# Substitutions in a minibinder against a cupin domain protein

Our target is a cupin type-2 domain-containing protein from Archangiaceae.

Target sequence: MMRTSLLMAVLCVSAGCARVPTVPVRYVVSSAEAPTFRISQGQGTAILLVNEETGARAASMGVLELQGGAGVAPHIHADSVEMLYVEQGEAVMAIEGQMMPVKQGDAVYIPAGVRHSAAIPDNVPSFRAVQVYVGPGPEARFRQGEPVK

Starting binder sequence: SKLEEVIRIHEELIRNFEDIMRKLEKAGDKKKQKEYRSAFKALNKLFTQEIERLAELEARGESPQ

Here is the predicted structure of the unmutated complex.
């Protein structure tokens, strides 16, 4: 669905409706320069790479990094599929009440509306995963965290 | 409610953990038993904290996210 977050419907009725400019598509995004936020009460970070702010409308992509002892509380994404690729480390997920250990090289697929959570055991130094949402939106919550350059 | 759903899932997680441990004990796999105890401890902490948070919000009449 095209995000034509245009000016209000009132604007479309009045003469001279101005189309809100679409965000130009960035084909390549540098993780070193991407917006990065503290998450999980400071025990992790989220790097926001590809999303609506880079002109992407079909999906988003970012990187989550969590320390041992960190976690992501149980939640759902009503309108987005979530996929993860575990780049480093290991974690344990609870997907609808089933424990699912994940490790480096694993891919995870979570349908929209499915409750899930993740915990990093204390003895795991760190966990890093590529995170994709189809469509974008859920990753925007990370912007509420403290910015990290 | 969201609180009731998370409690139900937490109870399912406990049962799932117990079933896994019974199978690992029968198999004699002590390494996996240790790994799954650590994993469950981490998940149980998360669910307990989330249940407390949701119960607090409900007591104040606030909508959970």
């Amino acid at each position: 669905m095209m995000r034509t977050s245009l000016l209000m419907a009132v604007l479309c009725v009045s003469a001279g409706c101005a189309r809100v400019p679409t965000v130009p598509v960035r084909y390549v995004v540098s993780s070193a320069e991407a917006p990065t936020f503290r998450i999980s009460q400071g025990q992790g970070t989220a790097i926001l790479l590809v999303n609506e702010e880079t002109g992407a409308r079909a999906a988003s992509m970012g990187v989550l990094e969590l320390q041992g002892g960190a976690g992501v509380a149980p939640h759902i994404h009503a309108d987005s599929v979530e996929m993860l690729y575990v780049e480093q480390g290991e974690a344990v997920m609870a997907i609808e009440g089933q424990m699912m250990p994940v490790k480096q090289g694993d891919a995870v697929y979570i349908p929209a509306g499915v409750r899930h959570s993740a915990a990093i055991p204390d003895n795991v130094p760190s966990f890093r995963a590529v995170q994709v949402y189809v469509g974008p939106g859920p990753e925007a919550r990370f912007r509420q965290g403290e910015p990290v350059k | 409610s969201k609180l009731e759903e998370v409690i139900r899932i937490h109870e399912e997680l406990i049962r799932n953990f117990e079933d896994i441990m019974r199978k690992l004990e029968k198999a004699g796999d002590k390494k996996k038993q240790k790994e799954y105890r650590s994993a469950f401890k981490a998940l149980n902490k998360l669910f307990t904290q989330e249940i407390e948070r949701l119960a607090e919000l409900e007591a104040r009449g606030e909508s959970p996210q």

Every structure and outcome here is a computed prediction, not a measurement.

## Trial 1: Leu46Trp

We begin in the binder's second helix, where Leu46 rests against the target's Gly71, Val72 and Ala119. For Leu46Trp, the model expects binding to hold. Tryptophan also reaches target Ala73 and Pro74, but the binder shifts and its first helix trades contacts. The gains and losses may cancel, and we keep leucine.

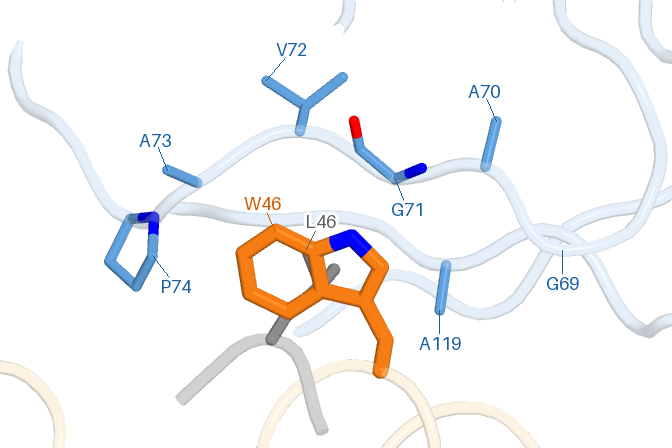
Leu46Trp near target Gly71 to Pro74 and Ala119, with the old side chain gray, the new one orange and the target blue. Throughout, dashed lines are the polar contacts of just the one model drawn; the description keeps to bonds found in a majority of the models.

## Trial 2: Tyr36Lys + Ser38Glu + Leu43Phe

On the same helix, Tyr36 touches target Met99 and Pro101, Ser38 grazes Pro121, and Leu43 nestles among Val92, Met93, Ala94, Met99 and Ala119. Should these substitutions be made, recognition of the target is predicted to deteriorate sharply.

Lys36 trades the ring's packing for a hydrogen bond to the target backbone, Glu38 finds no steady partner, and Phe43 extends to target Ser117 and Ala118. Crowding at 43 is plausible, though we cannot separate the three effects.

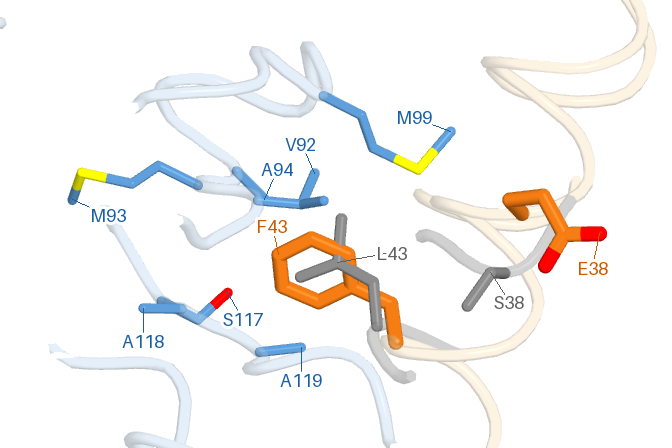
Leu43Phe and Ser38Glu, with target Val92 to Ala94, Met99 and Ser117 to Ala119.

## Trial 3: Leu43Trp

Now Leu43 changes alone, on that largely nonpolar patch of target strands. Leu43Trp likely makes a far poorer binder than the best design so far. Tryptophan hydrogen-bonds to target Ser117 but gives up Val92, Met93, Ala94 and Met99. The ring seems too large to sit where leucine does.

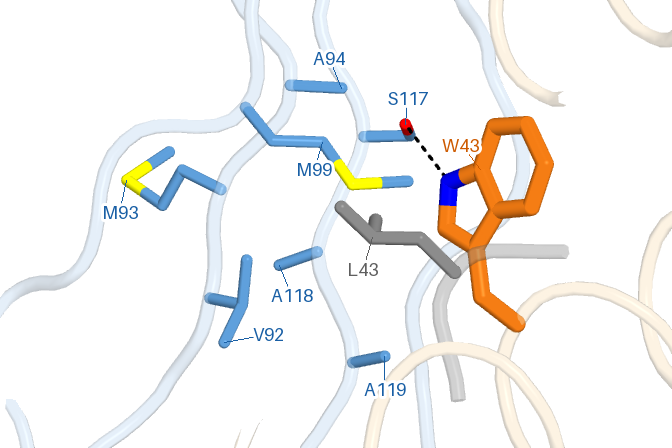
Leu43Trp among target Val92, Ala94, Met99 and Ser117.

## Trial 4: Phe47Met

One turn along, binder Phe47 lies against target Pro74 and Ala94. When Phe47Met is introduced, predicted binding improves, and we carry it forward.

Methionine keeps the Pro74 contact, while binder Ile20 reaches target Met99 and binder Lys45 forms a salt bridge with target Asp122. A flexible side chain may help this particular design settle.

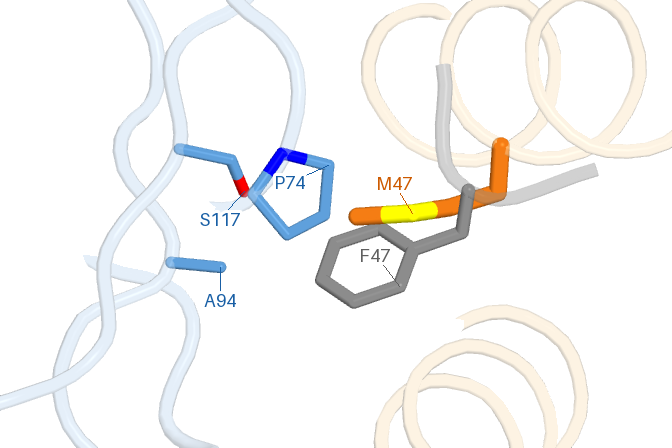
Phe47Met beside target Pro74, Ala94 and Ser117.

## Trial 5: Leu13Arg

Over in the first helix, Leu13 touches target Met99. For Leu13Arg, the model expects binding to fall. Arginine reaches target Ala94 too, but the binder moves, and its Ile9, Ile20 and Ala42 lose contacts. A charge probably sits poorly against these nonpolar side chains.

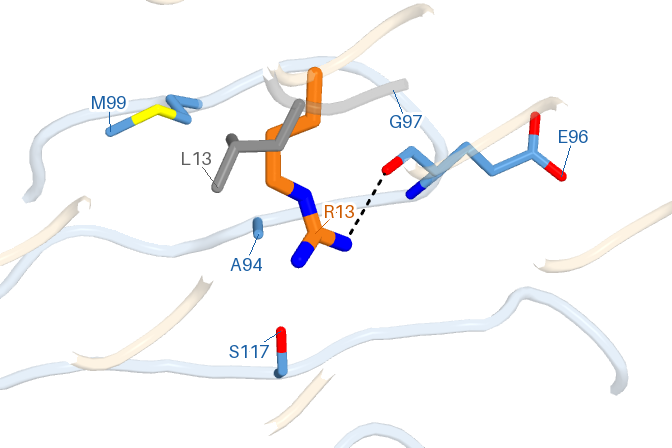
Leu13Arg near target Ala94, Glu96, Gly97 and Met99.

## Trial 6: Glu5Leu

Early in that helix, Glu5 forms a salt bridge with target Arg115. Should Glu5Leu be made, recognition is expected to continue much as before. Leucine only brushes the arginine, so the bridge apparently contributes little, as is common for exposed charge pairs. We keep glutamate.

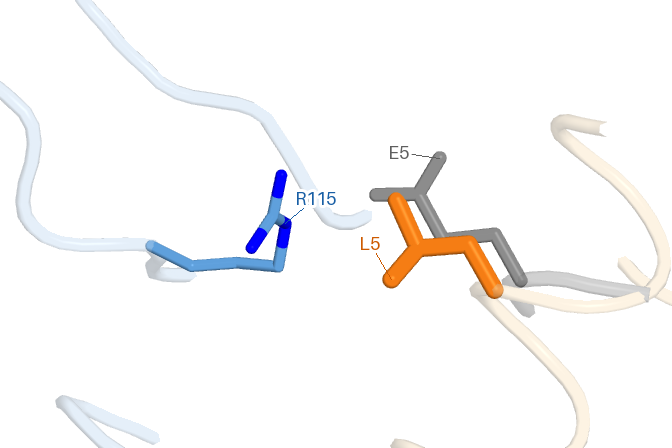
Glu5Leu beside target Arg115.

## Trial 7: Leu43Ile + Lys45Arg + Arg53Tyr

Back on the second helix, Leu43 occupies its nonpolar patch, Lys45 pairs with target Asp122, and Arg53 has no lasting partner. With these substitutions, we likely have a far poorer binder.

The binder shifts, Ile43 loses target Val92 and Met99, the salt bridge disappears, and Tyr53 stays unengaged. Isoleucine branches closer to the backbone and may fit badly, but the other substitutions could share the blame.

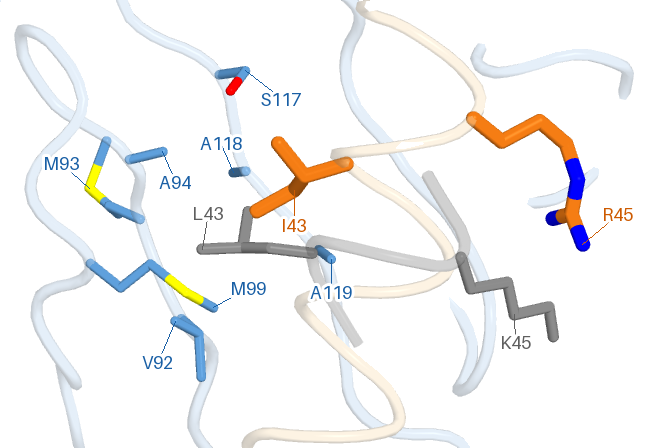
Leu43Ile and Lys45Arg, with target Val92, Ala94, Met99 and Ala119.

## Trial 8: Glu35Phe

Earlier in the second helix, Glu35 just grazes target Pro101. When Glu35Phe enters the best design so far, modelled binding improves, so it joins Met47.

The ring lies against target Glu90, Val92 and Pro121. The benefit may come from added packing, from removing a negative charge near Glu90, or both.

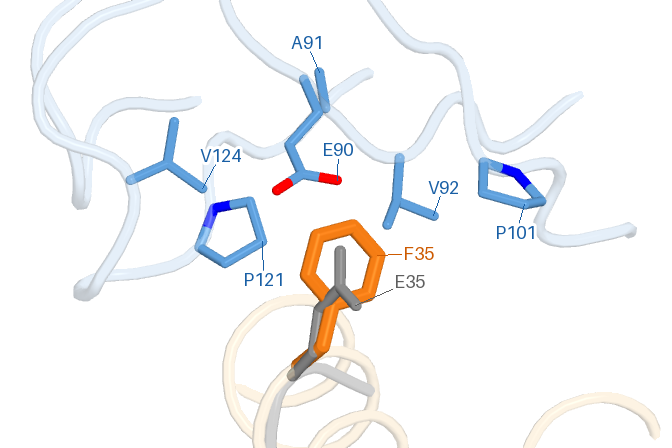
Glu35Phe near target Glu90, Val92 and Pro121, with the old binder overlaid on the new pose.

## Trial 9: Lys2Glu + Ala42Ile + Met47Trp

At the binder's start, Lys2 brushes target Arg115. On the second helix, Ala42 skims target Ala119 and Met47 touches Pro74. For this combination, the model expects binding to rise, and all three substitutions go forward.

Glu2 forms a salt bridge with Arg115, and Ile42 fills out against target Gly69 and Ala119. Trp47 spans target Pro74 and Arg115 and hydrogen-bonds to Ser117. Complementary charge and fuller packing could both help, but this trial cannot divide the credit.

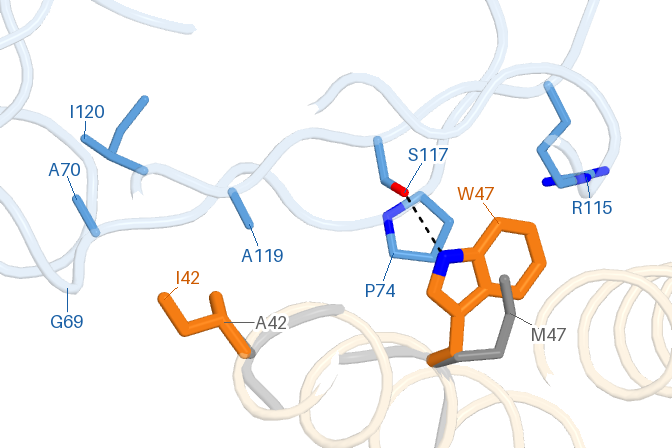
Ala42Ile and Met47Trp with target Gly69, Pro74, Arg115, Ser117 and Ala119.

## Trial 10: Phe17Tyr + Trp47Phe + Thr48Ile

First-helix Phe17 touches target Met99, Trp47 has the contacts we just met, and its neighbor Thr48 has no steady ones. Should all three change, predicted recognition stays about level, so we keep none.

Tyr17 retains Met99, Ile48 remains uninvolved, and Phe47 holds only target Pro74. Tryptophan's hydrogen bond looks dispensable.

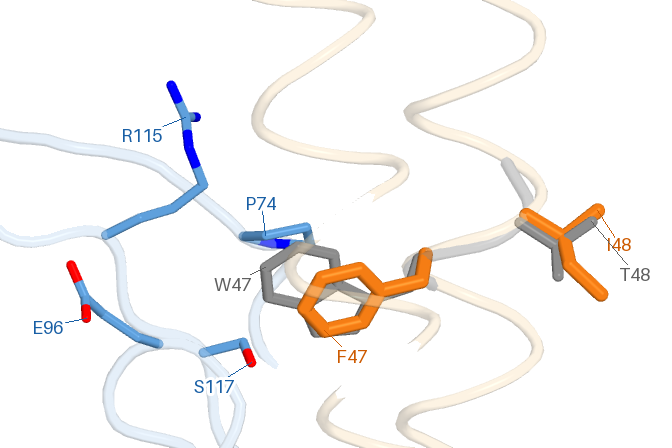
Trp47Phe and Thr48Ile, with target Pro74, Arg115 and Ser117.

## Trial 11: Val6Trp + Asn16Ile + Leu46Gln

In the first helix, Val6 touches target Arg115, and Asn16 hydrogen-bonds to target Gln98 and the Met99 backbone. In the second, Leu46 covers target Gly71 to Ala73. These substitutions likely give a poorer binder than the best design so far.

Trp6 adds target Pro74, but Ile16 cannot make asparagine's hydrogen bonds, and polar Gln46 loses target Val72. Either loss could matter, as could tryptophan's bulk.

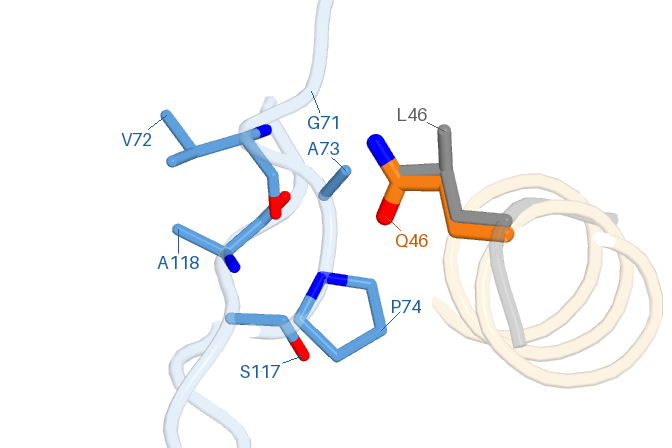
Leu46Gln against target Gly71, Val72 and Ala73.

## Trial 12: Glu5Ile + Phe17Leu + Trp47Tyr

Binder Glu5 now only grazes target Arg115, while Phe17 meets Met99 and Trp47 meets Pro74, Arg115 and Ser117. When these substitutions are introduced, computed binding holds steady, and our design stands.

Ile5 stays peripheral, Leu17 keeps Met99, and Tyr47 preserves both the Pro74 contact and the Ser117 hydrogen bond. The replacements seem to do much the same jobs.

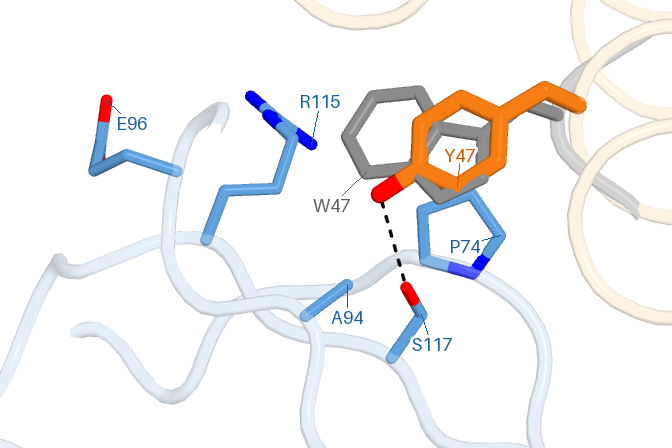
Trp47Tyr near target Pro74, Arg115 and Ser117.

## Trial 13: Phe35His

Binder Phe35 sits against target Glu90, Val92 and Pro121. Phe35His is likely on par with the best design so far. Histidine loses Val92 but keeps the others, suggesting that a smaller, more polar ring is tolerated. Phenylalanine stays.

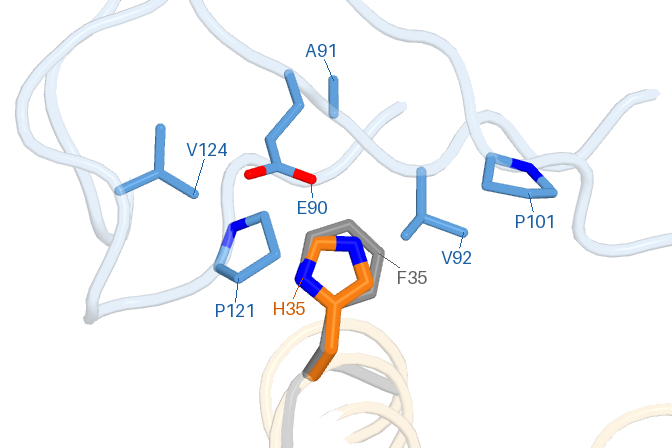
Phe35His beside target Glu90, Val92 and Pro121.

## Trial 14: Phe17Tyr + Phe35Glu + Trp47Phe

Here the binder's rings at 17, 35 and 47 all change, beside target Met99, Glu90 and Pro74 respectively. Should these substitutions be made, recognition is predicted to remain much the same, so none is kept.

Tyr17 and Phe47 hold Met99 and Pro74, while Glu35 loses the ring's packing and puts like charges together at Glu90. Remember that replacing Glu35 helped in trial 8. The contacts do not explain the difference, though the benefit may depend on the surrounding sequence.

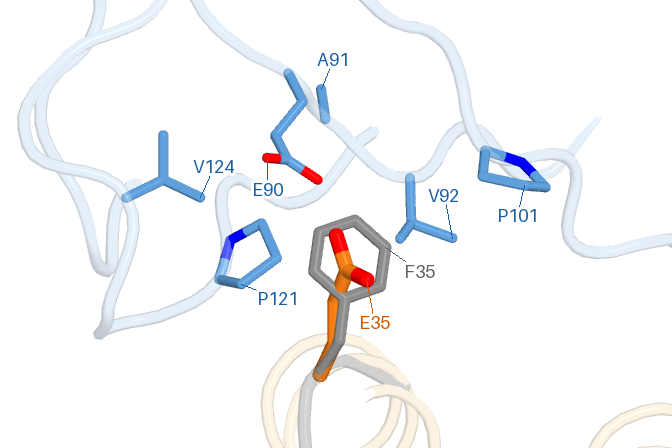
Phe35Glu near target Glu90, Val92 and Pro121.

## Trial 15: Trp47Met

Now binder Trp47 changes alone, beside target Pro74, Arg115 and Ser117. For Trp47Met, the model expects binding to hold. Methionine touches only Pro74, while binder Glu12 gains target Gly97 and Gln98. We keep tryptophan, but can infer that trial 9 owes more to Lys2Glu, Ala42Ile or both.

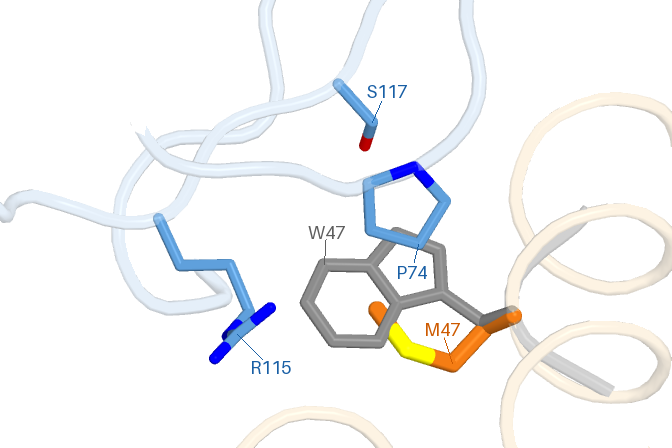
Trp47Met with target Pro74, Arg115 and Ser117.

## Trial 16: Tyr36Met

Second-helix Tyr36 leans on target Pro101. When Tyr36Met is introduced, predicted binding holds steady. Methionine adds target Val92 and Met99, but binder Ile20 lets go of Met99, perhaps an even trade. Tyrosine remains.

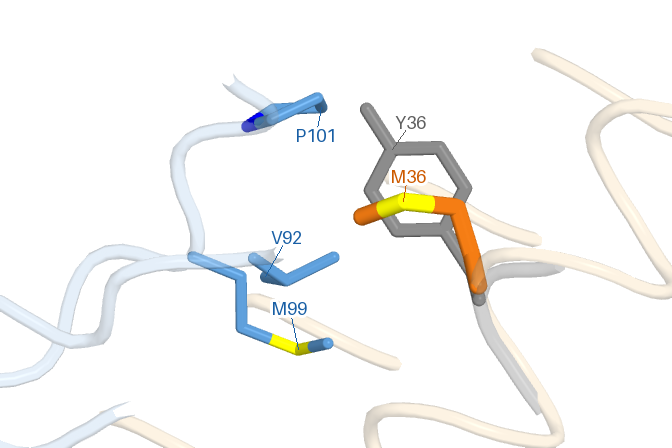
Tyr36Met beside target Val92, Met99 and Pro101.

## Trial 17: Glu12Lys + Phe17Asn + Glu50Lys

On the first helix, Glu12 skims target Gly97 and Phe17 touches Met99. On the second, Glu50 rests on target Pro74. For these substitutions, the model expects little change in binding, and we adopt none.

Lys12 stays marginal, Asn17 still meets Met99, and Lys50 keeps Pro74 despite approaching the target's positive Arg115. These positions appear fairly permissive.

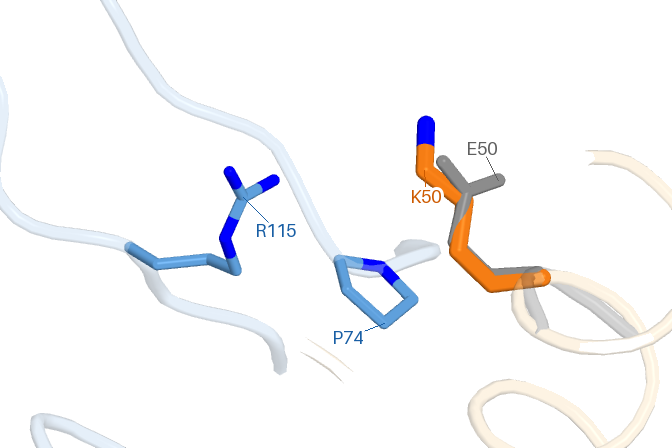
Glu50Lys near target Pro74 and Arg115.

## Lys2Glu + Glu35Phe + Ala42Ile + Phe47Trp

The best design overall is the one from trial 9. It is predicted to bind far better than the start, with a confidently modelled interface.

Its sequence: SELEEVIRIHEELIRNFEDIMRKLEKAGDKKKQKFYRSAFKILNKLWTQEIERLAELEARGESPQ

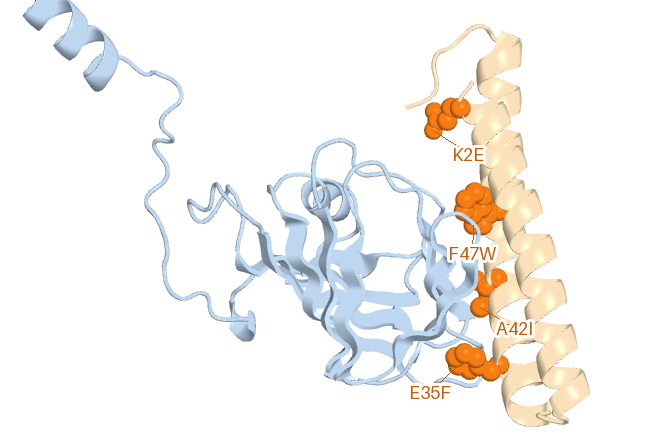
The whole complex, with the target pale blue, the binder pale orange and side chains that differ from the start as orange spheres.

## What this target wants

Above all, the predictions favor leucine at binder position 43, against target Ala94, Met99 and Ala119. Every variant replacing it fares far worse, although only tryptophan is tested alone. They also favor nonpolar Leu13 beside target Met99. On evidence from combined substitutions, they support hydrogen-bonding Asn16 at target Gln98 and Met99, nonpolar Leu46 along Gly71 to Ala73, Ile42 by Gly69 and Ala119, and acidic Glu2 opposite Arg115.

There is more freedom elsewhere on the binder. Position 47 reaches target Pro74 with methionine or an aromatic ring, 36 accepts tyrosine or methionine, and 5 and 17 tolerate varied side chains. Phenylalanine at 35 helps in one setting and seems optional in another.

The predictions argue against a bulky ring at 43 or arginine at 13, and they suggest caution about giving up Asn16's hydrogen bonds.